# Side-chain swaps in a minibinder against a bdelloid PRELI/MSF1 protein

The starting design is a 63-residue minibinder that lays two helices against a PRELI/MSF1 domain-containing protein from Bdelloidea. All structures and binding effects described here are predicted rather than measured.

Target sequence: MFLSEFLISTFIFVYVSFDSHDWATVVTAALNKYPNPVSPSVIGCDVVDRTLQPSGVIQSHRLLLANWGIAPALNKIFNMSELGYASEHSTIDARRRVMTARTRNLTLNRFINIEERLEYTQHPTDSTKTLLKQEATINVENVPLTSYVETLVAKTLNTNATKGRLAMEWVIKRMRTVPTADATENLAL

Starting binder sequence: HKLTPKEAEEKRVRKLIEQMKALSKVVKKYTNSKDKDIRRVARIQYENAEESIFVFKVILAAV

The predicted pose of the binder on its target:
Amino acid sequence: MFLSEFLISTFIFVYVSFDSHDWATVVTAALNKYPNPVSPSVIGCDVVDRTLQPSGVIQSHRLLLANWGIAPALNKIFNMSELGYASEHSTIDARRRVMTARTRNLTLNRFINIEERLEYTQHPTDSTKTLLKQEATINVENVPLTSYVETLVAKTLNTNATKGRLAMEWVIKRMRTVPTADATENLAL
Amino acid sequence: HKLTPKEAEEKRVRKLIEQMKALSKVVKKYTNSKDKDIRRVARIQYENAEESIFVFKVILAAV
Repeated sequence: MFLSEFLISTFIFVYVSFDSHDWATVVTAALNKYPNPVSPSVIGCDVVDRTLQPSGVIQSHRLLLANWGIAPALNKIFNMSELGYASEHSTIDARRRVMTARTRNLTLNRFINIEERLEYTQHPTDSTKTLLKQEATINVENVPLTSYVETLVAKTLNTNATKGRLAMEWVIKRMRTVPTADATENLAL
Repeated sequence: HKLTPKEAEEKRVRKLIEQMKALSKVVKKYTNSKDKDIRRVARIQYENAEESIFVFKVILAAV
């Protein structure tokens, strides 16, 4: 009694230390992550809503426009443009030194559902370091070759997770560089 | 002149604010650029920098 193909999912888990960057620096980089030249697939980023809770917790909602990075064969199957929308909901809790971000795809969510959760926390024993916990779930349904599609999406997400960390390092380096007279060099092109 | 952990964190956050102010000032010049790709990136970067400044002022109040 298997209930449906929508129950097929893959779980990805990554735990990474930013050994040279404190929590506030990493949070700043996360807020300025897009666009960047390391992971250029994200071409649009709009803040839809941002609220400050009485507790001091900041809640934000962003819409991302990106090239999915899914293999060309999947573009044929879904008859889709390469661009898709994702929704990101985030919280910043400065007292706890915790930032979370949940991202889910809006485009093609009848067939592929990707939910990614990032958690940036201050390192428990060294306030000059930051921990990243990254989780993702992939649910593929209503498509032929569901297992193959899920595997391909999982490979893409794993690659993009690595690029995402490198993009954070690029942003941090840029933030630490004093702007020069050649202002076009300061754009994330 | 050893800073406490809180004083060191506050100093780092204030430095991040200054860095975001500097970036905001520089990219603001291009938010109406005739080149559509430069304009798009500049507007995103400007808004991100201004929002970072807001967020860190909240963080300073919480620290």

The binder's first helix forms salt bridges to target D22 and R97, then runs past target T28 and M175 toward the target's C-terminal tail. The second helix stretches from that tail, across target P35 and N32, to a hydrophobic patch of target L31, L52, I58 and I92, bordered by R50.

Each candidate is made from and compared with the parent sequence, meaning the best design so far.

## L to Y at position 16, E to A at position 51

Binder L16 rests against target A24, and binder E51 forms a salt bridge with target R50. With both swaps, predicted binding is essentially unchanged, and the parent sequence stays. The binder shifts, with Y16 hydrogen bonding to target T25 and touching M175, while A51 meets target R50 without a charge pair. Gains and losses may cancel.

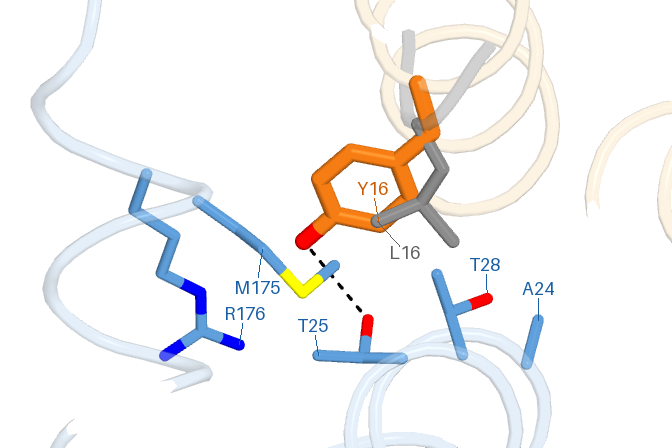
L to Y at position 16 near target A24, T25 and M175, with the old side chain gray, the new one orange and target residues blue. The close-ups each come from a single predicted structure, whose polar contacts are dashed; the description keeps to bonds found in a majority of the models.

## A to L at position 49

Binder A49, on the second helix, only grazes target N32. The swap is predicted to be harmless but no help, and is not kept. L49 makes a backbone hydrogen bond with target N32, while binder N48 loses contact with that residue. The larger side chain appears to add little.

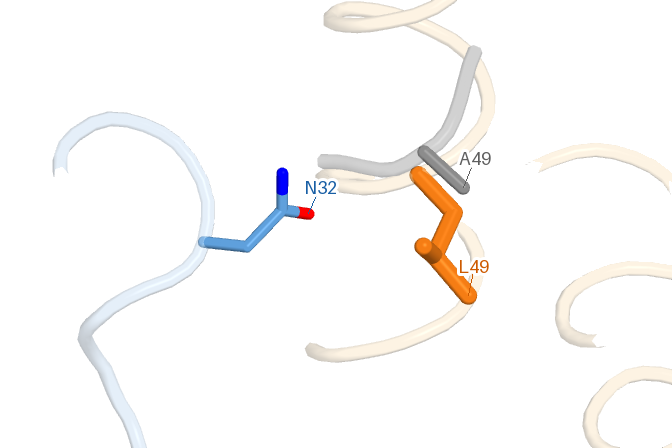
A to L at position 49, beside target N32.

## V to K at position 13, R to H at position 40

Binder V13 brushes target A24, while binder R40 lies against target I43 and hydrogen bonds to its backbone. This candidate is predicted to bind far worse. It cannot be placed reliably on the target, so its contacts are unknown. Histidine may be too short to reach that backbone, but the lysine could also be responsible.

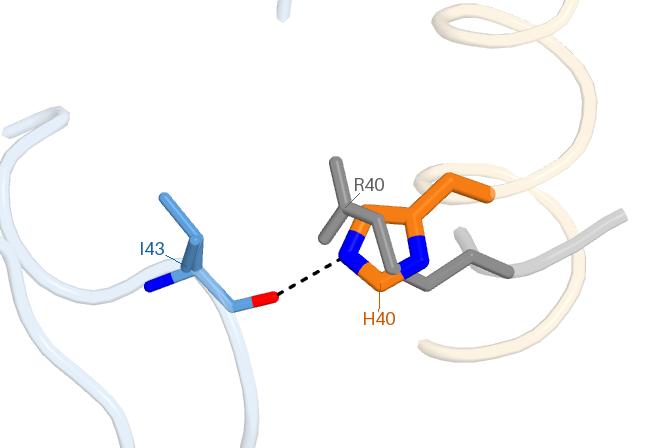
R to H at position 40, beside target I43.

## A to D at position 62

Binder A62, at the end of the second helix, lightly touches target R95. Predicted binding is reduced. Although an acid near an arginine could form a salt bridge, no dependable arrangement of the complex emerges, leaving no contacts to explain the loss.

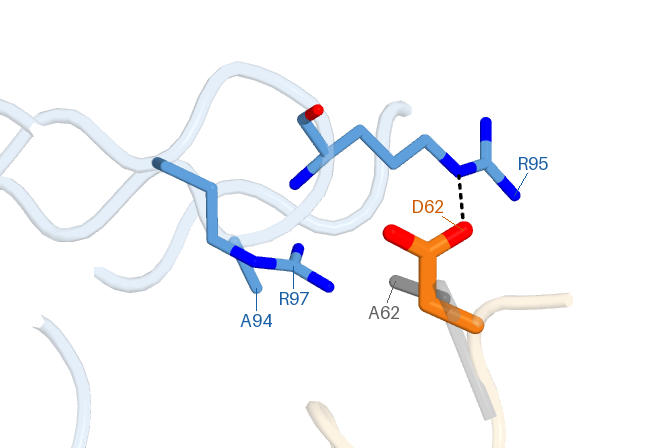
A to D at position 62, with target A94, R95 and R97.

## E to F at position 51

Binder E51 lies along target R50 and pairs with its charge. The candidate is predicted to bind far better and becomes the parent sequence. F51 stays against target R50 and also reaches L31 and I58. Binder E47 takes over the salt bridge, and binder F54 settles onto target L52 and I58. The ring plausibly suits this border, where it can cover hydrophobic surface while lying beside an arginine.

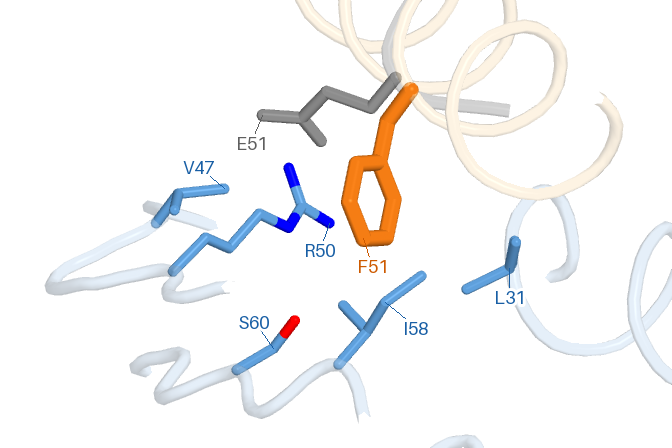
E to F at position 51, with target L31, R50 and I58.

## K to R at position 29, V to Y at position 55

Binder K29 forms a salt bridge with target D182, and binder V55 nestles among target L31, I58 and I92. Together the swaps are predicted to be harmful. R29 keeps the bridge. Y55 hydrogen bonds to the backbones of target G56 and I92 but leaves L31, and the contacts just gained by binder E47 and F54 disappear. Tyrosine may crowd the patch, though its effect is not isolated.

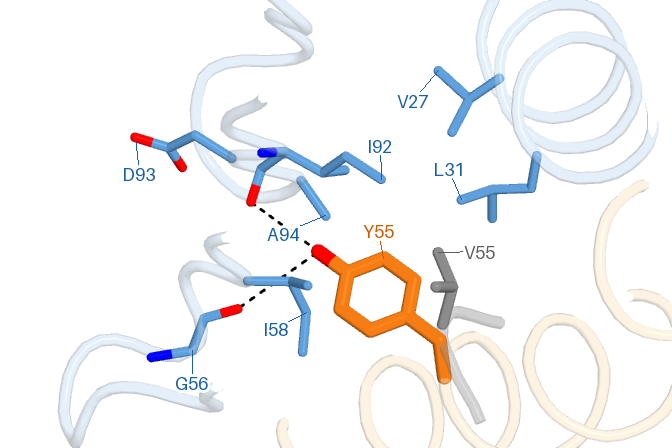
V to Y at position 55, with target L31, G56, I58 and I92.

## R to Y at position 12, Q to L at position 45

Binder R12 pairs with the charge of target D22, and in this parent sequence Q45 only skims target A188 and L189. Predicted binding is sharply reduced. Y12 hydrogen bonds to target T25 instead, L45 scarcely reaches target P35, and binder V41 and I44 lose contact with that proline. Either the missing salt bridge or the loosened second helix could account for the drop.

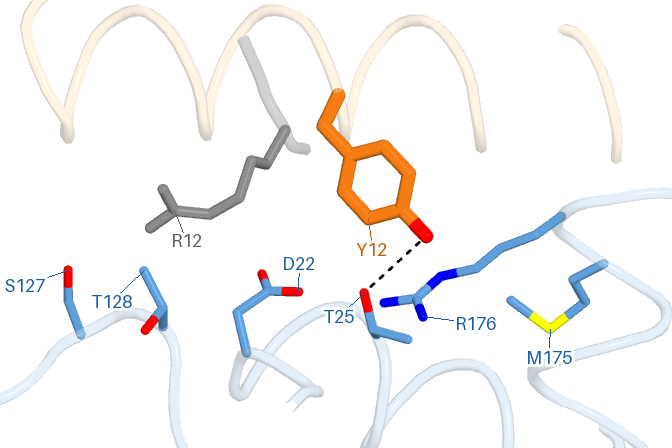
R to Y at position 12, with target D22 and T25.

## F to L at position 51

Binder F51 sits against target L31, R50 and I58. With leucine, the design is predicted to bind far worse. L51 touches the same residues, so its own contacts do not explain the result. Farther along the helix, binder R40, I44 and N48 lose interactions with target I43, P35 and N32, respectively, suggesting that the helix seats differently around the branched side chain.

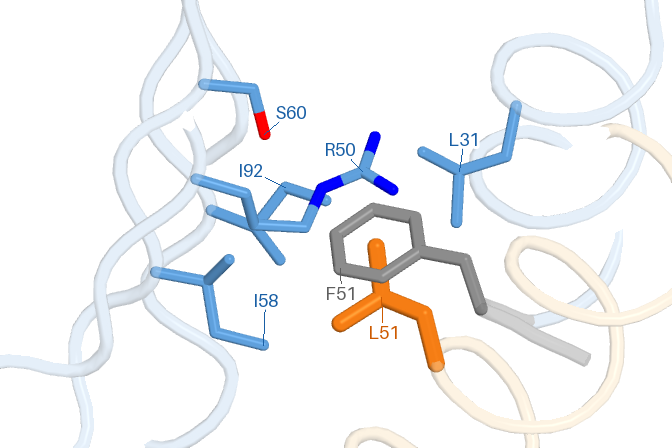
F to L at position 51, with target L31, R50 and I58.

## K to I at position 29, E to W at position 47

Binder K29 and E47 form salt bridges with target D182 and R50, respectively. Replacing both is predicted to be harmful. Neither new side chain finds a lasting partner, and binder F54 leaves target L52. Giving up charge pairs without burying the added hydrophobic surface is the likely cost.

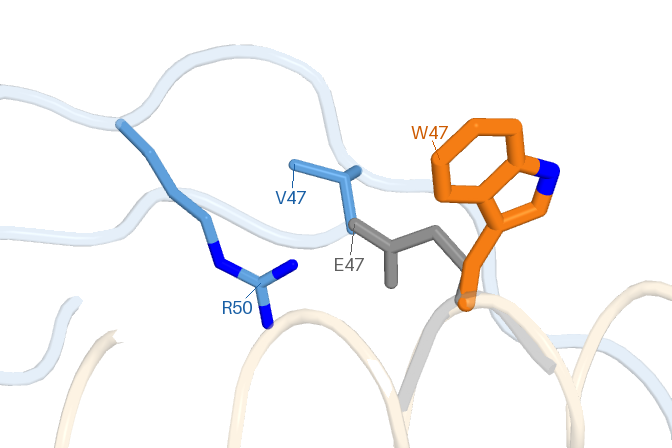
E to W at position 47, with target V47 and R50.

## E to Y at position 47

This swap changes only binder E47, the charge partner of target R50. The candidate is predicted to bind worse. Y47 leans on target V47 and hydrogen bonds to R50, while binder I44 slips off target P35. A neutral hydrogen bond seems a poor substitute for the salt bridge in this parent sequence.

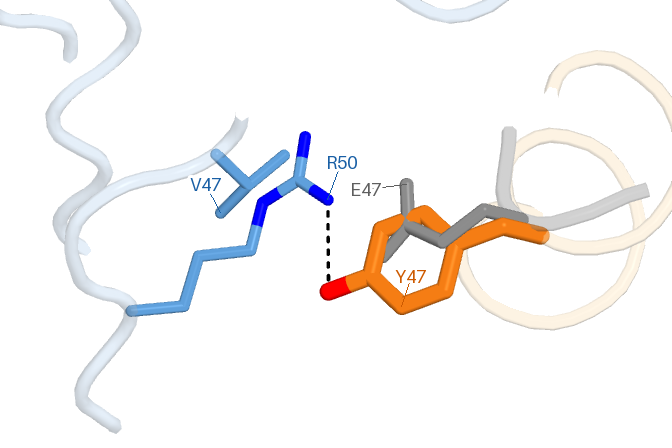
E to Y at position 47, with target V47 and R50.

## I to L at position 44, N to S at position 48

Binder I44 touches target P35, while binder N48 contacts target N32 and hydrogen bonds to the backbone of target Y34. Predicted binding is reduced. L44 keeps target P35 and adds C45, and S48 stays against target N32 but bonds to the backbone of target L31. The relocated bond or leucine's different branching may fit less well, but the contacts show no clear cause.

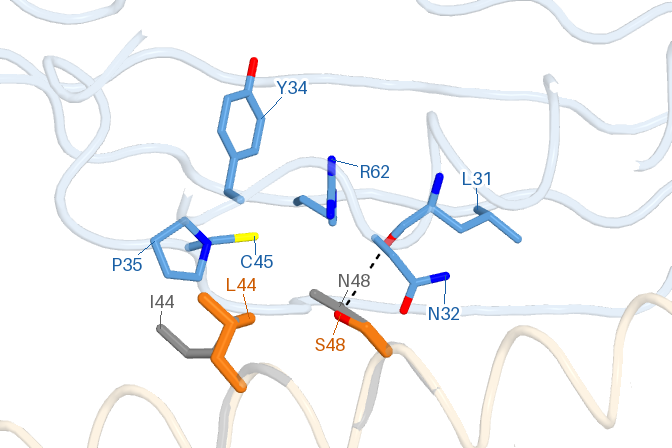
N to S at position 48 and I to L at position 44, with target L31, N32, Y34, P35 and C45.

## Q to Y at position 19, D to K at position 37

Binder Q19, on the first helix, grazes target M175 and R176, while D37 on the second has no consistent partner. Predicted binding is improved, and both swaps enter the parent sequence. Y19 lies across target R174, M175, T177 and P179 and hydrogen bonds to the R174 backbone. K37 reaches target L189, and neighboring binder I38 meets target L187. Both swaps may help secure the target's C-terminal stretch, and neither can be credited alone.

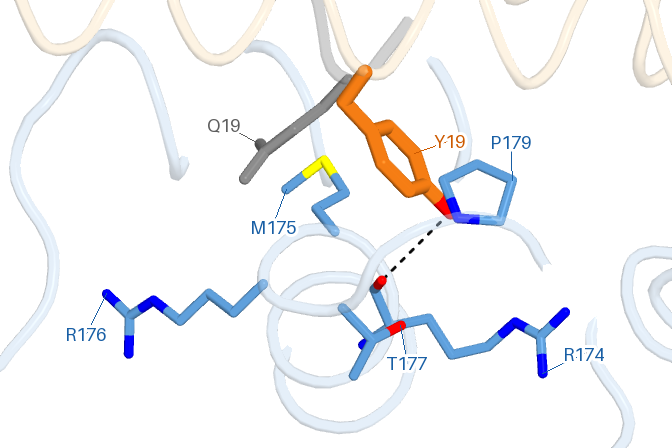
Q to Y at position 19, with target R174, M175, T177 and P179.

## F to N at position 56

Binder F56 presses against T28 on a target helix. The swap is predicted to be helpful and is carried forward. N56 hydrogen bonds to that threonine, and binder L16 and M20 now reach it too. Removing the bulky ring may let the first helix settle closer.

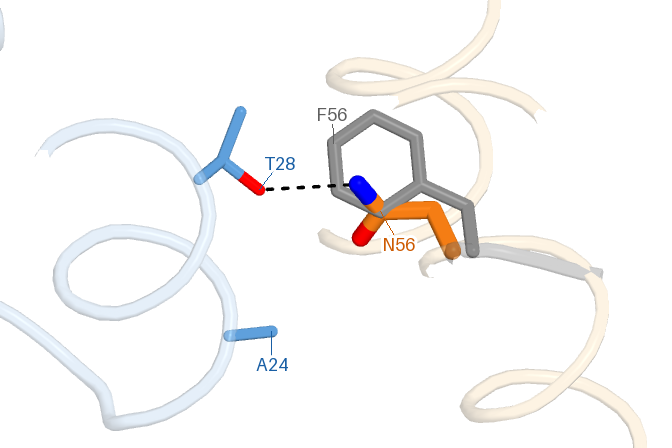
F to N at position 56, with target A24 and T28.

## N to L at position 56

Binder N56 holds a hydrogen bond to target T28. Leucine leaves predicted binding about the same, so asparagine stays. L56 makes only glancing contact with target A24 and T28. The hydrogen bond therefore looks dispensable, and the earlier gain more likely reflects removal of the ring.

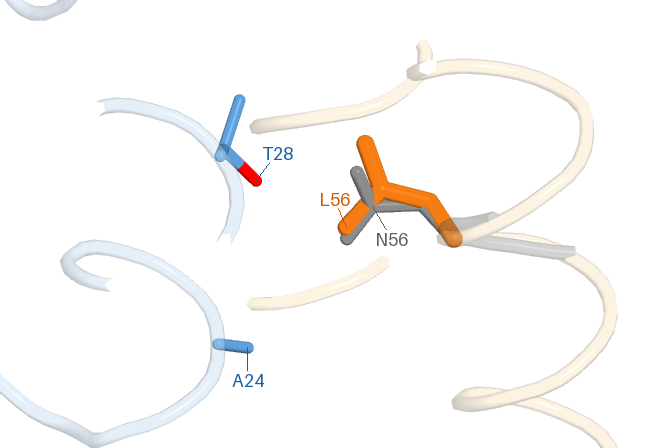
N to L at position 56, with target A24 and T28.

## L to D at position 16

Binder L16 now contacts target A24, T25, T28 and M175. The swap is predicted to be harmless, without a gain, and is not kept. D16 retains target M175 and forms a salt bridge with target R176, which may offset the lost packing.

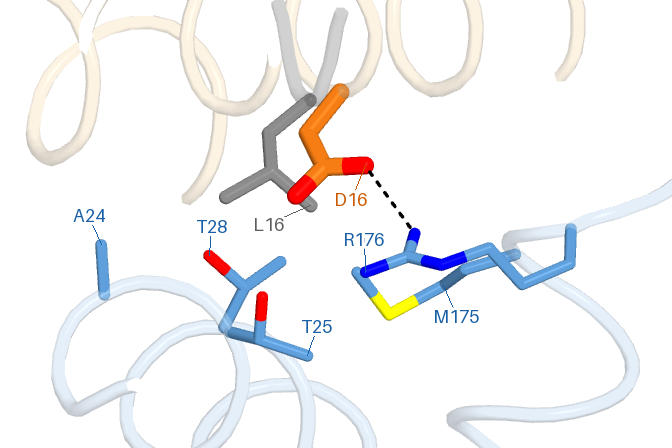
L to D at position 16, with target A24, T25, T28, M175 and R176.

## F to D at position 51

Binder F51 still spans target L31, R50 and I58. Predicted binding is roughly unchanged, and phenylalanine stays. D51 gives up target L31 and I58 but takes the salt bridge to R50 from binder E47. An aromatic ring is thus not essential in this parent sequence. The charge pair may compensate, perhaps aided by the swaps adopted since, but the contacts do not explain why aspartate matches the ring when glutamate did not.

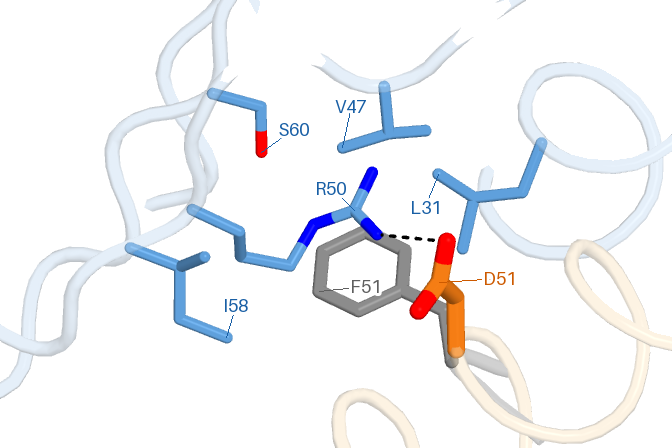
F to D at position 51, with target L31, R50 and I58.

## K to L at position 37

Binder K37 lies against target L189. This candidate is predicted to bind about as well as the parent sequence, which is retained. L37 makes the same contact, suggesting that lysine's hydrocarbon stem serves here and its positive charge is not needed.

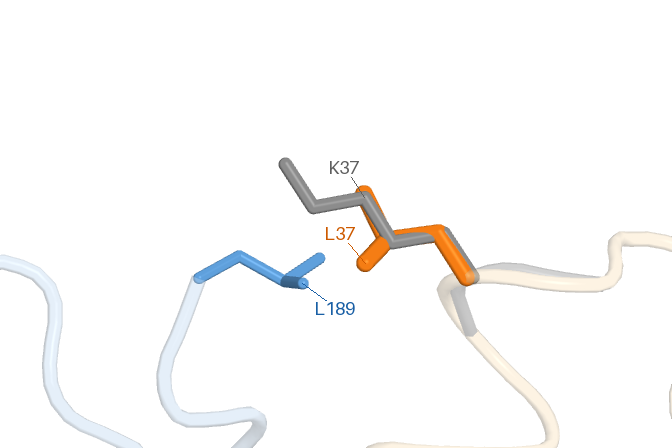
K to L at position 37, beside target L189.

## V to Y at position 63

V63, the binder's C-terminal residue, just reaches target R97. The swap is predicted to be neutral and is not adopted. Y63 rests more fully on that arginine, while binder V41 loses target L187. A contact from a potentially mobile chain end may be worth little.

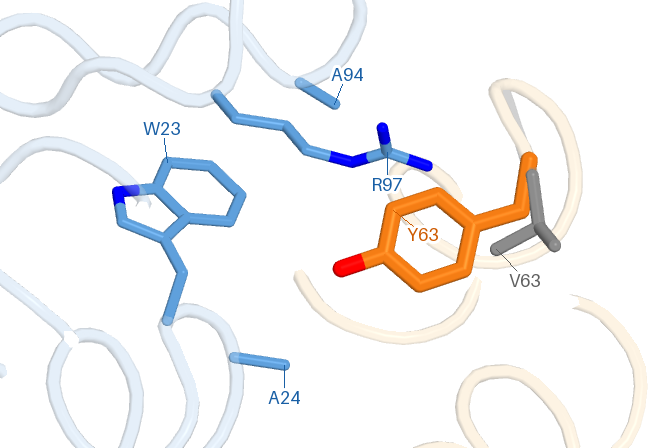
V to Y at position 63, with target W23, A94 and R97.

## The best design and what this target wants

The best design carries Q to Y at position 19, D to K at position 37, E to F at position 51 and F to N at position 56. It is predicted to bind far better than the start, with a confidently modelled interface.

Final binder sequence: HKLTPKEAEEKRVRKLIEYMKALSKVVKKYTNSKDKKIRRVARIQYENAEFSIFVNKVILAAV

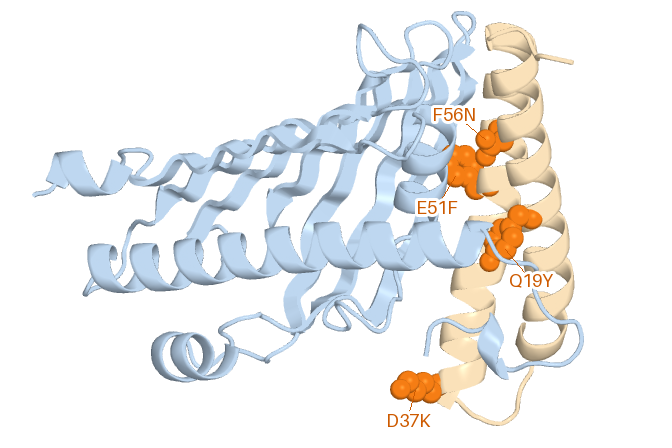
The whole final complex, with the target pale blue, the binder pale orange and side chains that differ from the start as orange spheres.

The predictions favor a second helix that covers the hydrophobic patch around target L31, L52, I58 and I92 with binder F51, F54, V55 and V58. Phenylalanine at position 51 far outperforms glutamate and leucine, although aspartate matches it in the final background. An acid near target R50 also appears useful, supplied by binder E47 when position 51 is aromatic. Binder R40, Q45 and N48 hydrogen bond to the target backbone, and R12 and K29 can pair with target acids. These residues are best retained, with the caveat that each is changed only alongside another swap.

Along the target's C-terminal stretch, the predictions favor tyrosine at binder position 19 together with lysine or leucine at 37. Position 56 does better with a medium-sized side chain, polar or not, than with phenylalanine, while positions 16, 49 and 63 tolerate the alternatives tried. The predictions argue against leucine at 51, aspartate at 62 and aromatic residues at 47, and less certainly against tyrosine at 55.